User: What surface does this antibody Fv cover on its target, a DUF4325 domain-containing protein from Clostridium?

Target: MKIINLGKCKKSESKVLSGRDVGIKWRKNFELNKIDNLDDEIEIIVPDDLYSINISFFLGLFGDSVRALGAEGFKNKYKFKCDDFLKKNIDKYIDKALRTSDILKG

Starting design: VH: DVHLQESGPGLVKPSQSLSLTCYVTGYSISRGGRFTWIRQFPGNKLEWMGYIYPSGYTGYNPSLKNRISITRDTSKNQFFLKLNSVTAEDTASYYCAARVYGNGRYPDYWGQGTTLTVSS VL: QIVLTQSPAIMSASPGEKVTLTCSASSTIDTSALYWYQQKPGSSPKLWIYSTSKLASGVPARFSGSGSGTSYSLTISSLEAEDGASYFCHQVYGEVFTFGGGTKLEIK

The two are predicted to dock like this:
Amino acid sequence: MKIINLGKCKKSESKVLSGRDVGIKWRKNFELNKIDNLDDEIEIIVPDDLYSINISFFLGLFGDSVRALGAEGFKNKYKFKCDDFLKKNIDKYIDKALRTSDILKG
Amino acid sequence: DVHLQESGPGLVKPSQSLSLTCYVTGYSISRGGRFTWIRQFPGNKLEWMGYIYPSGYTGYNPSLKNRISITRDTSKNQFFLKLNSVTAEDTASYYCAARVYGNGRYPDYWGQGTTLTVSS
Amino acid sequence: QIVLTQSPAIMSASPGEKVTLTCSASSTIDTSALYWYQQKPGSSPKLWIYSTSKLASGVPARFSGSGSGTSYSLTISSLEAEDGASYFCHQVYGEVFTFGGGTKLEIK
Repeated sequence: MKIINLGKCKKSESKVLSGRDVGIKWRKNFELNKIDNLDDEIEIIVPDDLYSINISFFLGLFGDSVRALGAEGFKNKYKFKCDDFLKKNIDKYIDKALRTSDILKG
Repeated sequence: DVHLQESGPGLVKPSQSLSLTCYVTGYSISRGGRFTWIRQFPGNKLEWMGYIYPSGYTGYNPSLKNRISITRDTSKNQFFLKLNSVTAEDTASYYCAARVYGNGRYPDYWGQGTTLTVSS
Repeated sequence: QIVLTQSPAIMSASPGEKVTLTCSASSTIDTSALYWYQQKPGSSPKLWIYSTSKLASGVPARFSGSGSGTSYSLTISSLEAEDGASYFCHQVYGEVFTFGGGTKLEIK
């Protein structure tokens, strides 16, 4: 099982992951296009000192994975290790990745 | 139960384009998955040609470069192969295949294949 | 692009024998990206083993897969007549997905 720690994406003092461009940069760095072709389950670690992941960052990083795998496939492949509040937000972001045309441009 | 079936012309003349359709039943392709074209040459060698996701994102074999196009129509539950400028070397059996619901378990569905001959 | 080499191209064995088919990769691949397909004449390939060692649905327990790095194998612990087929390894680790040339397993 591969592990991706989102703490790497954080500015040193920030408690929020934000920015579509930042998400896209880290998608390339983590090579998620390649990972999406593999059978591996991926554990996503969200460090305890991170309060929020905003939708633009999520869609930049994972939007193309959601669209490629579908909602069920994405949830089965990407296992988020975080509190229930963040998990609830991630579920909303997955739904939005499948519904808006602006996401297809990213 | 997921089923795939290829359809195409059987015979194509050199320098023309071949066009194939994969009909998918038992699964809505808009739900996700990777939809793939593979061919098998005389002598049994298999070649991966490319894939499409429901979003329209594609990955292609570089050996097919600007000759290949894979598309889908989610409303018809179909995906398509177009290969331009064919030669006798493109004579093969063509398969469509699908990986659906990627949970680390692997339902992998193939069509029965359709033979395509490039001959003048 | 990652070349998969299967040797020999044709292998013969009798029912009850242990058979091992090999697949060699030109560079290291993840075990999660290595598959085996079985193909009988007149039929499409069928997924047989995925992620190196996991059996596809309906595959008999006499089949197993193993390997890592550049060296992979499919083993049949006690060959049965129905196992006569061509077997292909396949990788999805590189940007170009590739198949091995196959080994045709003939039953004596």

Model: It covers a largely polar patch: the helix holding Asn37, the following loop with Asp39 and Asp40, and the region around Ala68 and Glu72. All structures and effects on binding here are computed from a modelled interface, not measured. Numbering is sequential along each chain; binder residues carry VH or VL, and unlabelled residues are the target's.

User: Following VH p.Arg31Lys + VH p.Tyr53Gly + VH p.Tyr106Leu + VL p.Val96Ile, how does binding compare with the start?

Model: It is predicted to be far worse, with no reliable pose. Originally, VH Arg31 forms a salt bridge with Glu72, VH Tyr53 hydrogen-bonds to Asn37 and rests on Ala68, VH Tyr106 grazes Asp39, and VL Val96 makes no lasting contact. Losing the VH Tyr53 side chain is a plausible cause, though not isolated.

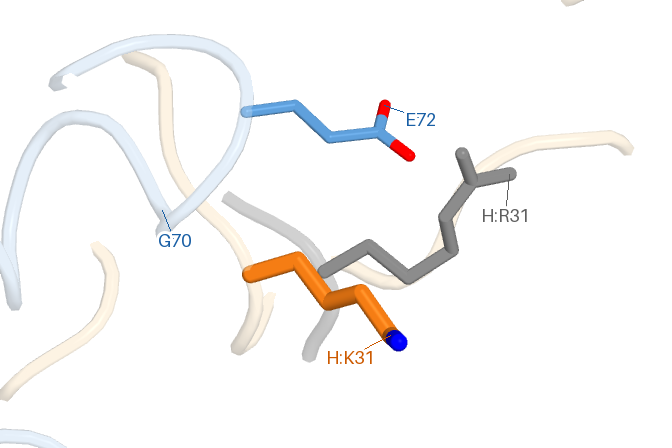
VH p.Arg31Lys laid onto the earlier pose near Gly70 and Glu72, with the old side chain gray, the new orange and target residues blue. In every panel, a dashed line is a polar contact in that particular model; the text follows the consensus of the predictions, so the two can differ.

User: Would you expect VH p.Tyr53Met + VL p.Tyr35Asn to loosen the hold?

Model: Yes, sharply, in the prediction, and no dependable pose emerges. Both tyrosines combine packing with hydrogen bonding, VH Tyr53 at Ala68 and Asn37, VL Tyr35 at Asp39. Methionine lacks the hydroxyl and asparagine is much shorter, so either could be responsible.

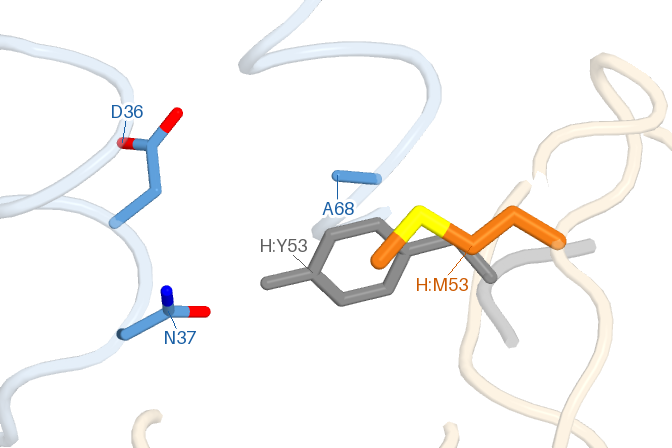
VH p.Tyr53Met beside Asp36, Asn37 and Ala68.

User: Should VH p.Arg34Leu + VL p.Tyr50Ala go into affinity maturation?

Model: No; predicted binding falls steeply and the placement becomes uncertain. VH Arg34 hydrogen-bonds to the Asn37 backbone, which a leucine side chain cannot do. Framework VL Tyr50 only brushes Asp39, but its loss may also count.

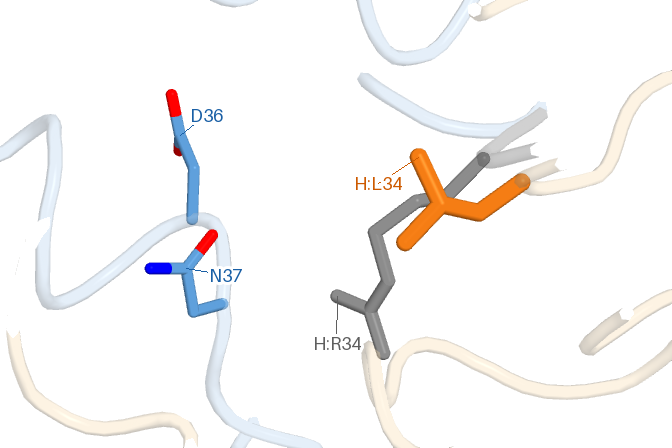
VH p.Arg34Leu near Asp36 and Asn37.

User: How does the variant with VH p.Gly33Pro + VH p.Gly102Arg + VH p.Tyr106Asn + VL p.Ser32Gly compare?

Model: Its modelled binding is much weaker, without a settled pose. VL Ser32 gives up the hydroxyl that bonds to Asp40. The VH positions lie lightly against Ala68 and Leu69, Asn76, and Asp39, respectively. Replacing glycines might also distort the loops.

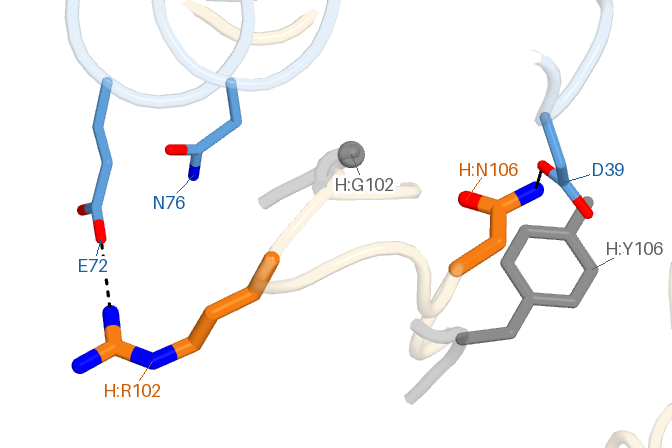
VH p.Tyr106Asn + VH p.Gly102Arg near Asp39, Glu72 and Asn76.

User: Would VH p.Pro54Asp + VH p.Tyr57His + VH p.Tyr101Met + VL p.Tyr93Phe weaken the grip?

Model: Yes, greatly, by the prediction, which finds no trustworthy pose. Beforehand, VH Pro54 skims Arg67 and Ala68, VH Tyr57 has no stable contact, VH Tyr101 skims Glu72, Gly73 and Asn76, and VL Tyr93 leans on Lys34. These contacts don't single out a cause.

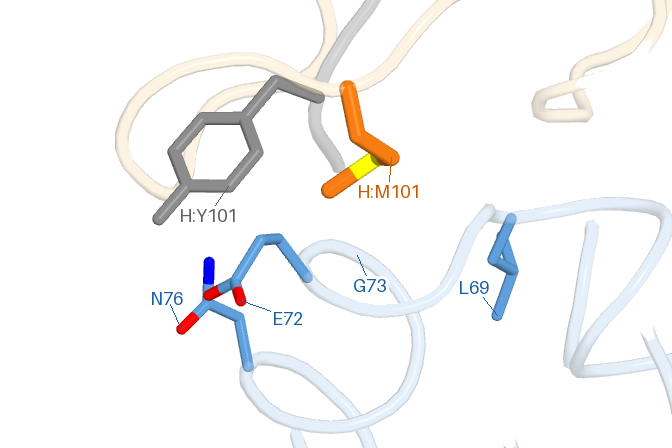
VH p.Tyr101Met near Leu69, Glu72, Gly73 and Asn76.

User: Is VL p.Phe97Tyr one to take into maturation?

Model: No; it is predicted to undermine binding badly, leaving the pose unresolved. VL Phe97 packs against Asn37, and tyrosine adds only a hydroxyl. That suggests a snug site with no room or bonding partner for the extra group.

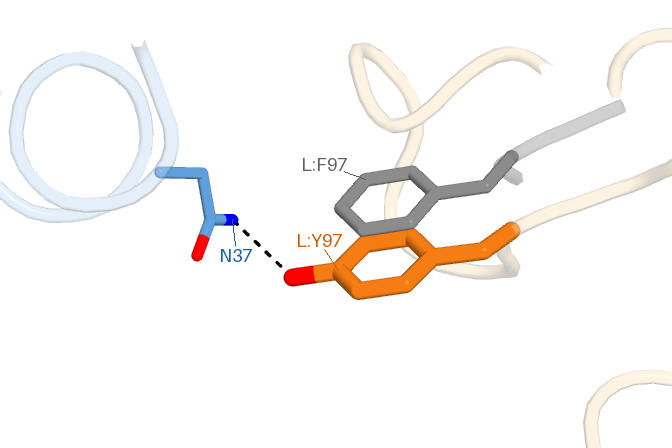
VL p.Phe97Tyr next to Asn37.

User: Following VH p.Arg31Tyr + VH p.Tyr57Arg + VH p.Thr58Leu + VH p.Asn103Gly, how does the binder fare?

Model: It is predicted to bind better, and becomes the working design. Where tyrosine had no lasting contact, VH Arg57 forms a salt bridge with Asp36, hydrogen-bonds to Asn33 and packs on both, despite the like charge of nearby Arg27. VH Tyr31 trades the Glu72 salt bridge for slight contact with Leu69 and Gly70. VH position 58 stays clear of the target, and VH Gly103 drops faint contacts with Glu41 and Asn76. The new arginine looks the likeliest contributor, but is not tested alone.

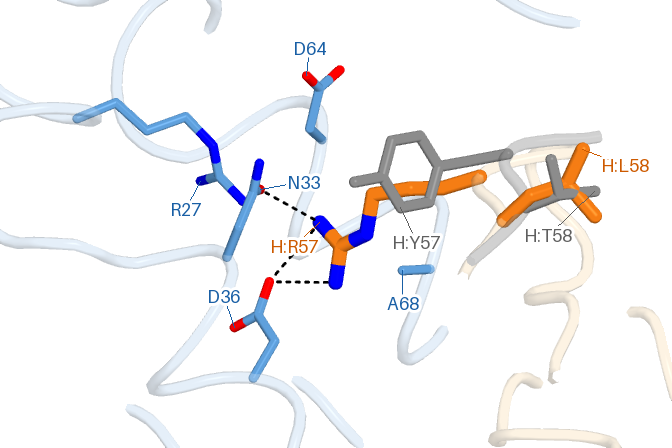
VH p.Tyr57Arg + VH p.Thr58Leu near Arg27, Asn33 and Asp36.

User: Would you expect VH p.Arg34Gln + VH p.Arg57Leu to loosen that design's hold?

Model: Yes; the computed loss is large, with no convincing pose. Leucine cannot reproduce VH Arg57's polar bonds to Asp36 and Asn33, and glutamine is shorter than the arginine reaching the Asn37 backbone. Their effects can't be separated.

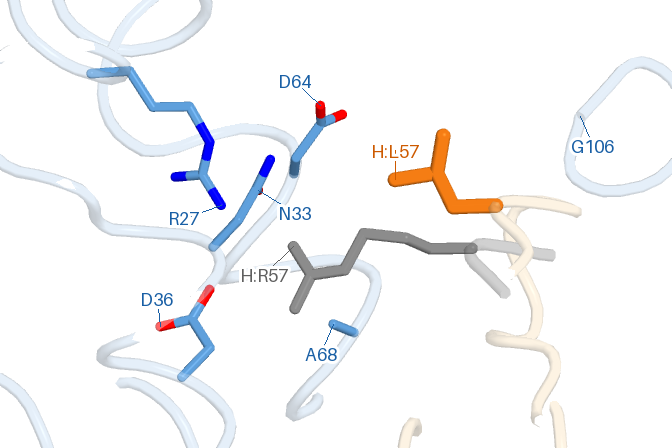
VH p.Arg57Leu near Arg27, Asn33, Asp36 and Asp64.

User: Should VH p.Pro54Ala go into the maturation round?

Model: Yes; it boosts predicted binding and joins the working design. Alanine grazes Arg67 and Ala68 just as proline does, but neighbouring VH Ser55 now packs on Ala68. Removing proline's rigid ring may let CDR-H2 settle closer.

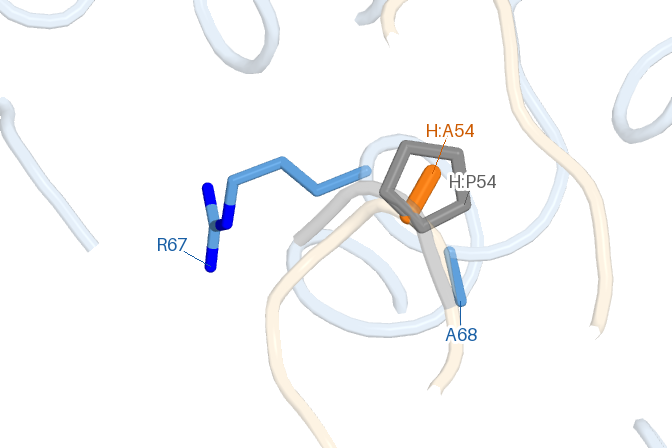
VH p.Pro54Ala beside Arg67 and Ala68.

User: How does VH p.Tyr51Phe + VH p.Tyr53His + VH p.Tyr106Trp + VL p.Ser32Ile compare with the working design?

Model: Predicted binding is far worse, despite added contacts. VH Trp106 extends its packing from Asp39 to Leu69 and Gly73, VH Arg34 packs on Asn37, and VL Ser51 and VL Lys54 bond to Asp40. VH position 51 still just brushes Asn37. However, VH His53 keeps the Asn37 and Ala68 contacts but loses the tyrosine's hydrogen bond to the Asp36 backbone, and VL Ile32 swaps the Asp40 hydrogen bond for packing on Leu38 and Asp40. Those particular bonds may matter more than extra contact.

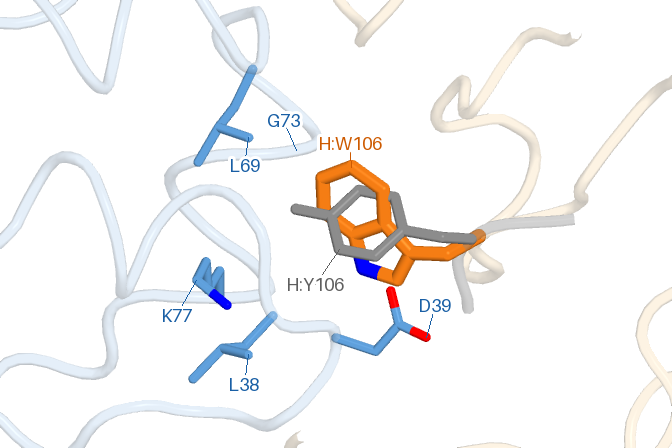
VH p.Tyr106Trp near Asp39, Leu69 and Gly73.

User: Would VH p.Gly32Asp + VH p.Arg34Asp + VH p.Tyr51Phe + VL p.Asp30Glu slacken the hold?

Model: Yes, severely, in the model, and no clear pose survives. VH Gly32 skims Ala68, Leu69 and Gly70, VH Tyr51 skims Asn37, and VL Asp30 pairs with Lys2 close to Asp40. Aspartate cannot replace VH Arg34's bond to the Asn37 backbone, and added negative charge probably suits this acid-rich patch poorly.

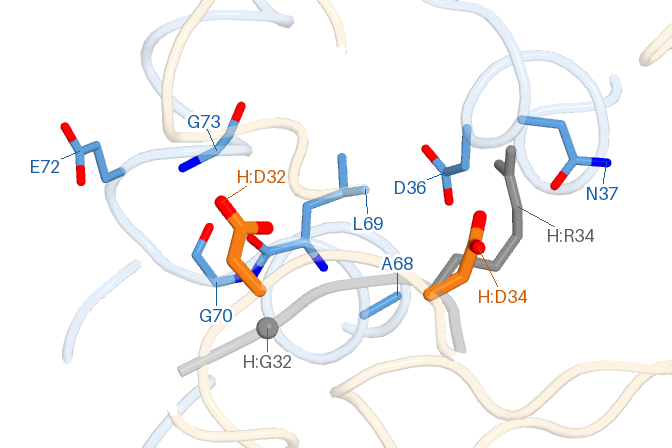
VH p.Gly32Asp + VH p.Arg34Asp laid onto the earlier pose near Asp36, Asn37, Ala68 and Glu72.

User: Does VH p.Arg34Asn belong in maturation?

Model: No; alone it causes a large predicted loss and an unreliable pose. Asparagine can donate hydrogen bonds, so polarity is apparently not enough. Arginine's reach to the Asn37 backbone, its charge, or both seem necessary.

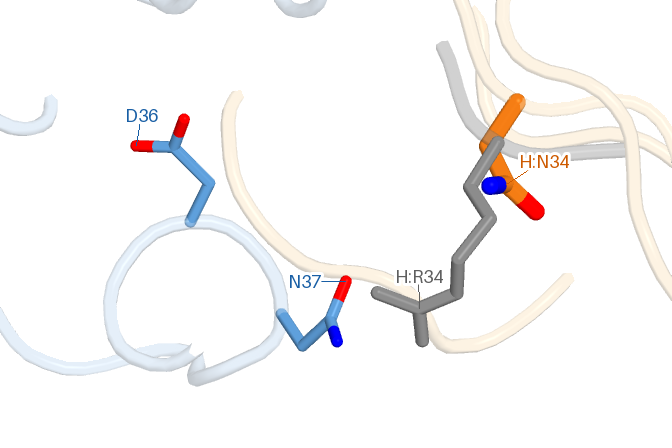
VH p.Arg34Asn near Asp36 and Asn37.

User: Following VH p.Arg34Gln + VH p.Arg99Tyr, how does binding compare?

Model: It is computed to be much worse. VH Gln34 hydrogen-bonds to Asn37, but the backbone bond is gone. VH Tyr99 only grazes Asp39, where arginine forms a salt bridge. VL Ser51 gains a hydrogen bond to Asp39, which apparently cannot make up for losing both arginines.

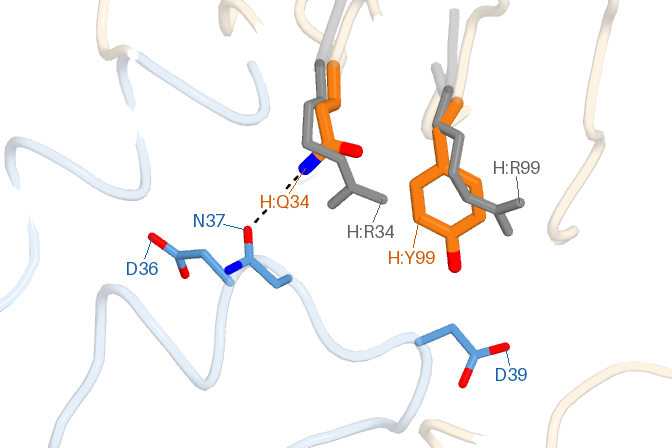
VH p.Arg34Gln + VH p.Arg99Tyr near Asp36, Asn37 and Asp39.

User: Would you expect VH p.Tyr31Ile to loosen the hold?

Model: Yes, the predicted hold is far looser. Tyrosine brushes Leu69 and Gly70, isoleucine only Gly70, and VH Tyr106 stops packing on Asp39. Such small changes don't readily explain so large a drop.

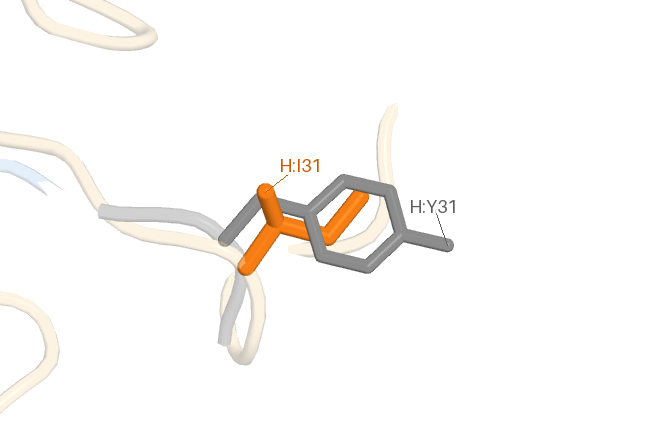
VH p.Tyr31Ile, with no target residue close enough to be drawn.

User: Should VH p.Gly33Ala + VH p.Arg34Trp + VH p.Tyr101Trp + VL p.Phe97Ala go forward?

Model: No; modelled binding collapses, leaving no credible pose. In the working design, VH Gly33 makes a backbone-to-backbone hydrogen bond with Ala68, VH Tyr101 lies on Gly73, and VH Arg34 and VL Phe97 engage Asn37. Added bulk could crowd the VH sites, while alanine strips away the VL ring.

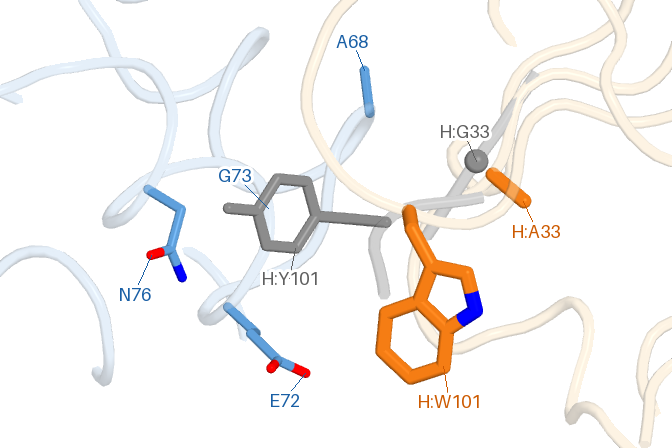
VH p.Tyr101Trp + VH p.Gly33Ala laid onto the earlier pose near Ala68, Glu72, Gly73 and Asn76.

User: How does the binder compare after VH p.Tyr31Arg + VH p.Gly102Leu?

Model: It is predicted to bind better, and becomes the working design. The restored VH Arg31 grazes Leu69 and Gly70 like the tyrosine, without regaining the Glu72 salt bridge, and VH position 102 still has no lasting contact. Elsewhere, VH Arg57 hydrogen-bonds to the Asp64 backbone, VH Tyr106 exchanges packing on Asp39 for a bond to the Gly73 backbone, and the VL Gly94 backbone bonds to Asn37. The benefit looks indirect and can't be assigned to either mutation.

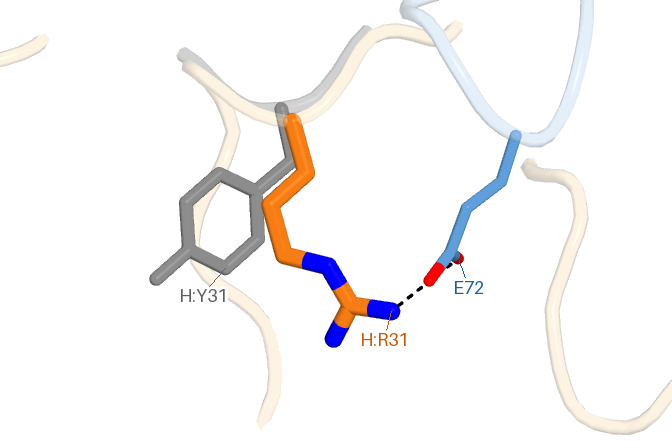
VH p.Tyr31Arg near Glu72.

User: Would VH p.Ser55Ile weaken the grip?

Model: Yes, greatly, according to the prediction. Serine packs on Arg67 and Ala68, whereas isoleucine keeps only Arg67, and VL Gly94 loses its bond to Asn37. The bulkier, branched side chain may nudge the binder out of position.

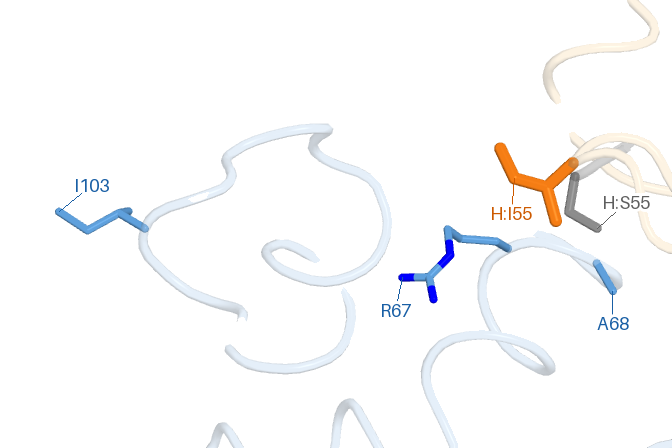
VH p.Ser55Ile beside Arg67, Ala68 and Ile103.

User: Which design comes out best overall?

Model: The one carrying VH p.Pro54Ala + VH p.Tyr57Arg + VH p.Thr58Leu + VH p.Gly102Leu + VH p.Asn103Gly. It is predicted to bind far better than the start, with a confidently modelled interface.

Final design: VH: DVHLQESGPGLVKPSQSLSLTCYVTGYSISRGGRFTWIRQFPGNKLEWMGYIYASGRLGYNPSLKNRISITRDTSKNQFFLKLNSVTAEDTASYYCAARVYLGGRYPDYWGQGTTLTVSS VL: QIVLTQSPAIMSASPGEKVTLTCSASSTIDTSALYWYQQKPGSSPKLWIYSTSKLASGVPARFSGSGSGTSYSLTISSLEAEDGASYFCHQVYGEVFTFGGGTKLEIK

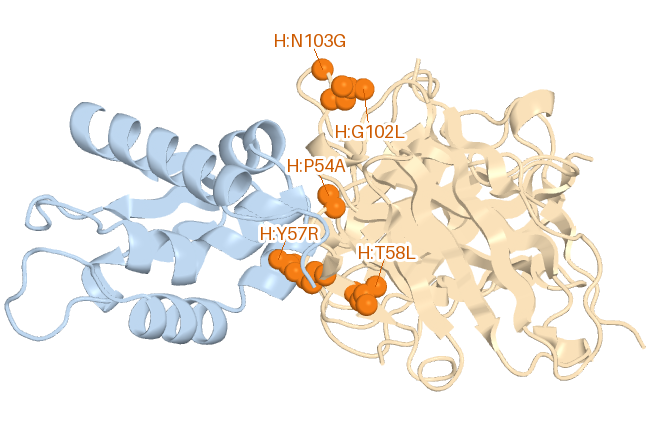
The whole final complex, with the target pale blue, the binder pale orange and side chains that differ from the start as orange spheres.

User: What does this target want from a binder?

Model: The predictions favor long, positive side chains along Asp36, Asn37 and Asp39: VH Arg57 at Asp36, VH Arg34 at the Asn37 backbone and VH Arg99 at Asp39. Of these, only VH Arg34 is tested alone. They also favor aromatics around Asn37, with VH Tyr53 hydrogen-bonding and VL Phe97 packing.

Near Ala68, the favored residues are small: VH Gly33, VH Ala54 and VH Ser55. Hydroxyls complete the modelled interface, with VL Tyr35 at Asp39, VL Ser32 at Asp40, VH Tyr101 at Asn76 and VH Tyr106 at the Gly73 backbone, while VL Asp30 pairs with Lys2.

The predictions argue against replacing VH Arg34, adding a hydroxyl to VL Phe97, or putting isoleucine at VH positions 31 or 55. More tentatively, they discourage new acidic residues facing this patch and trading hydrogen bonds for bulk.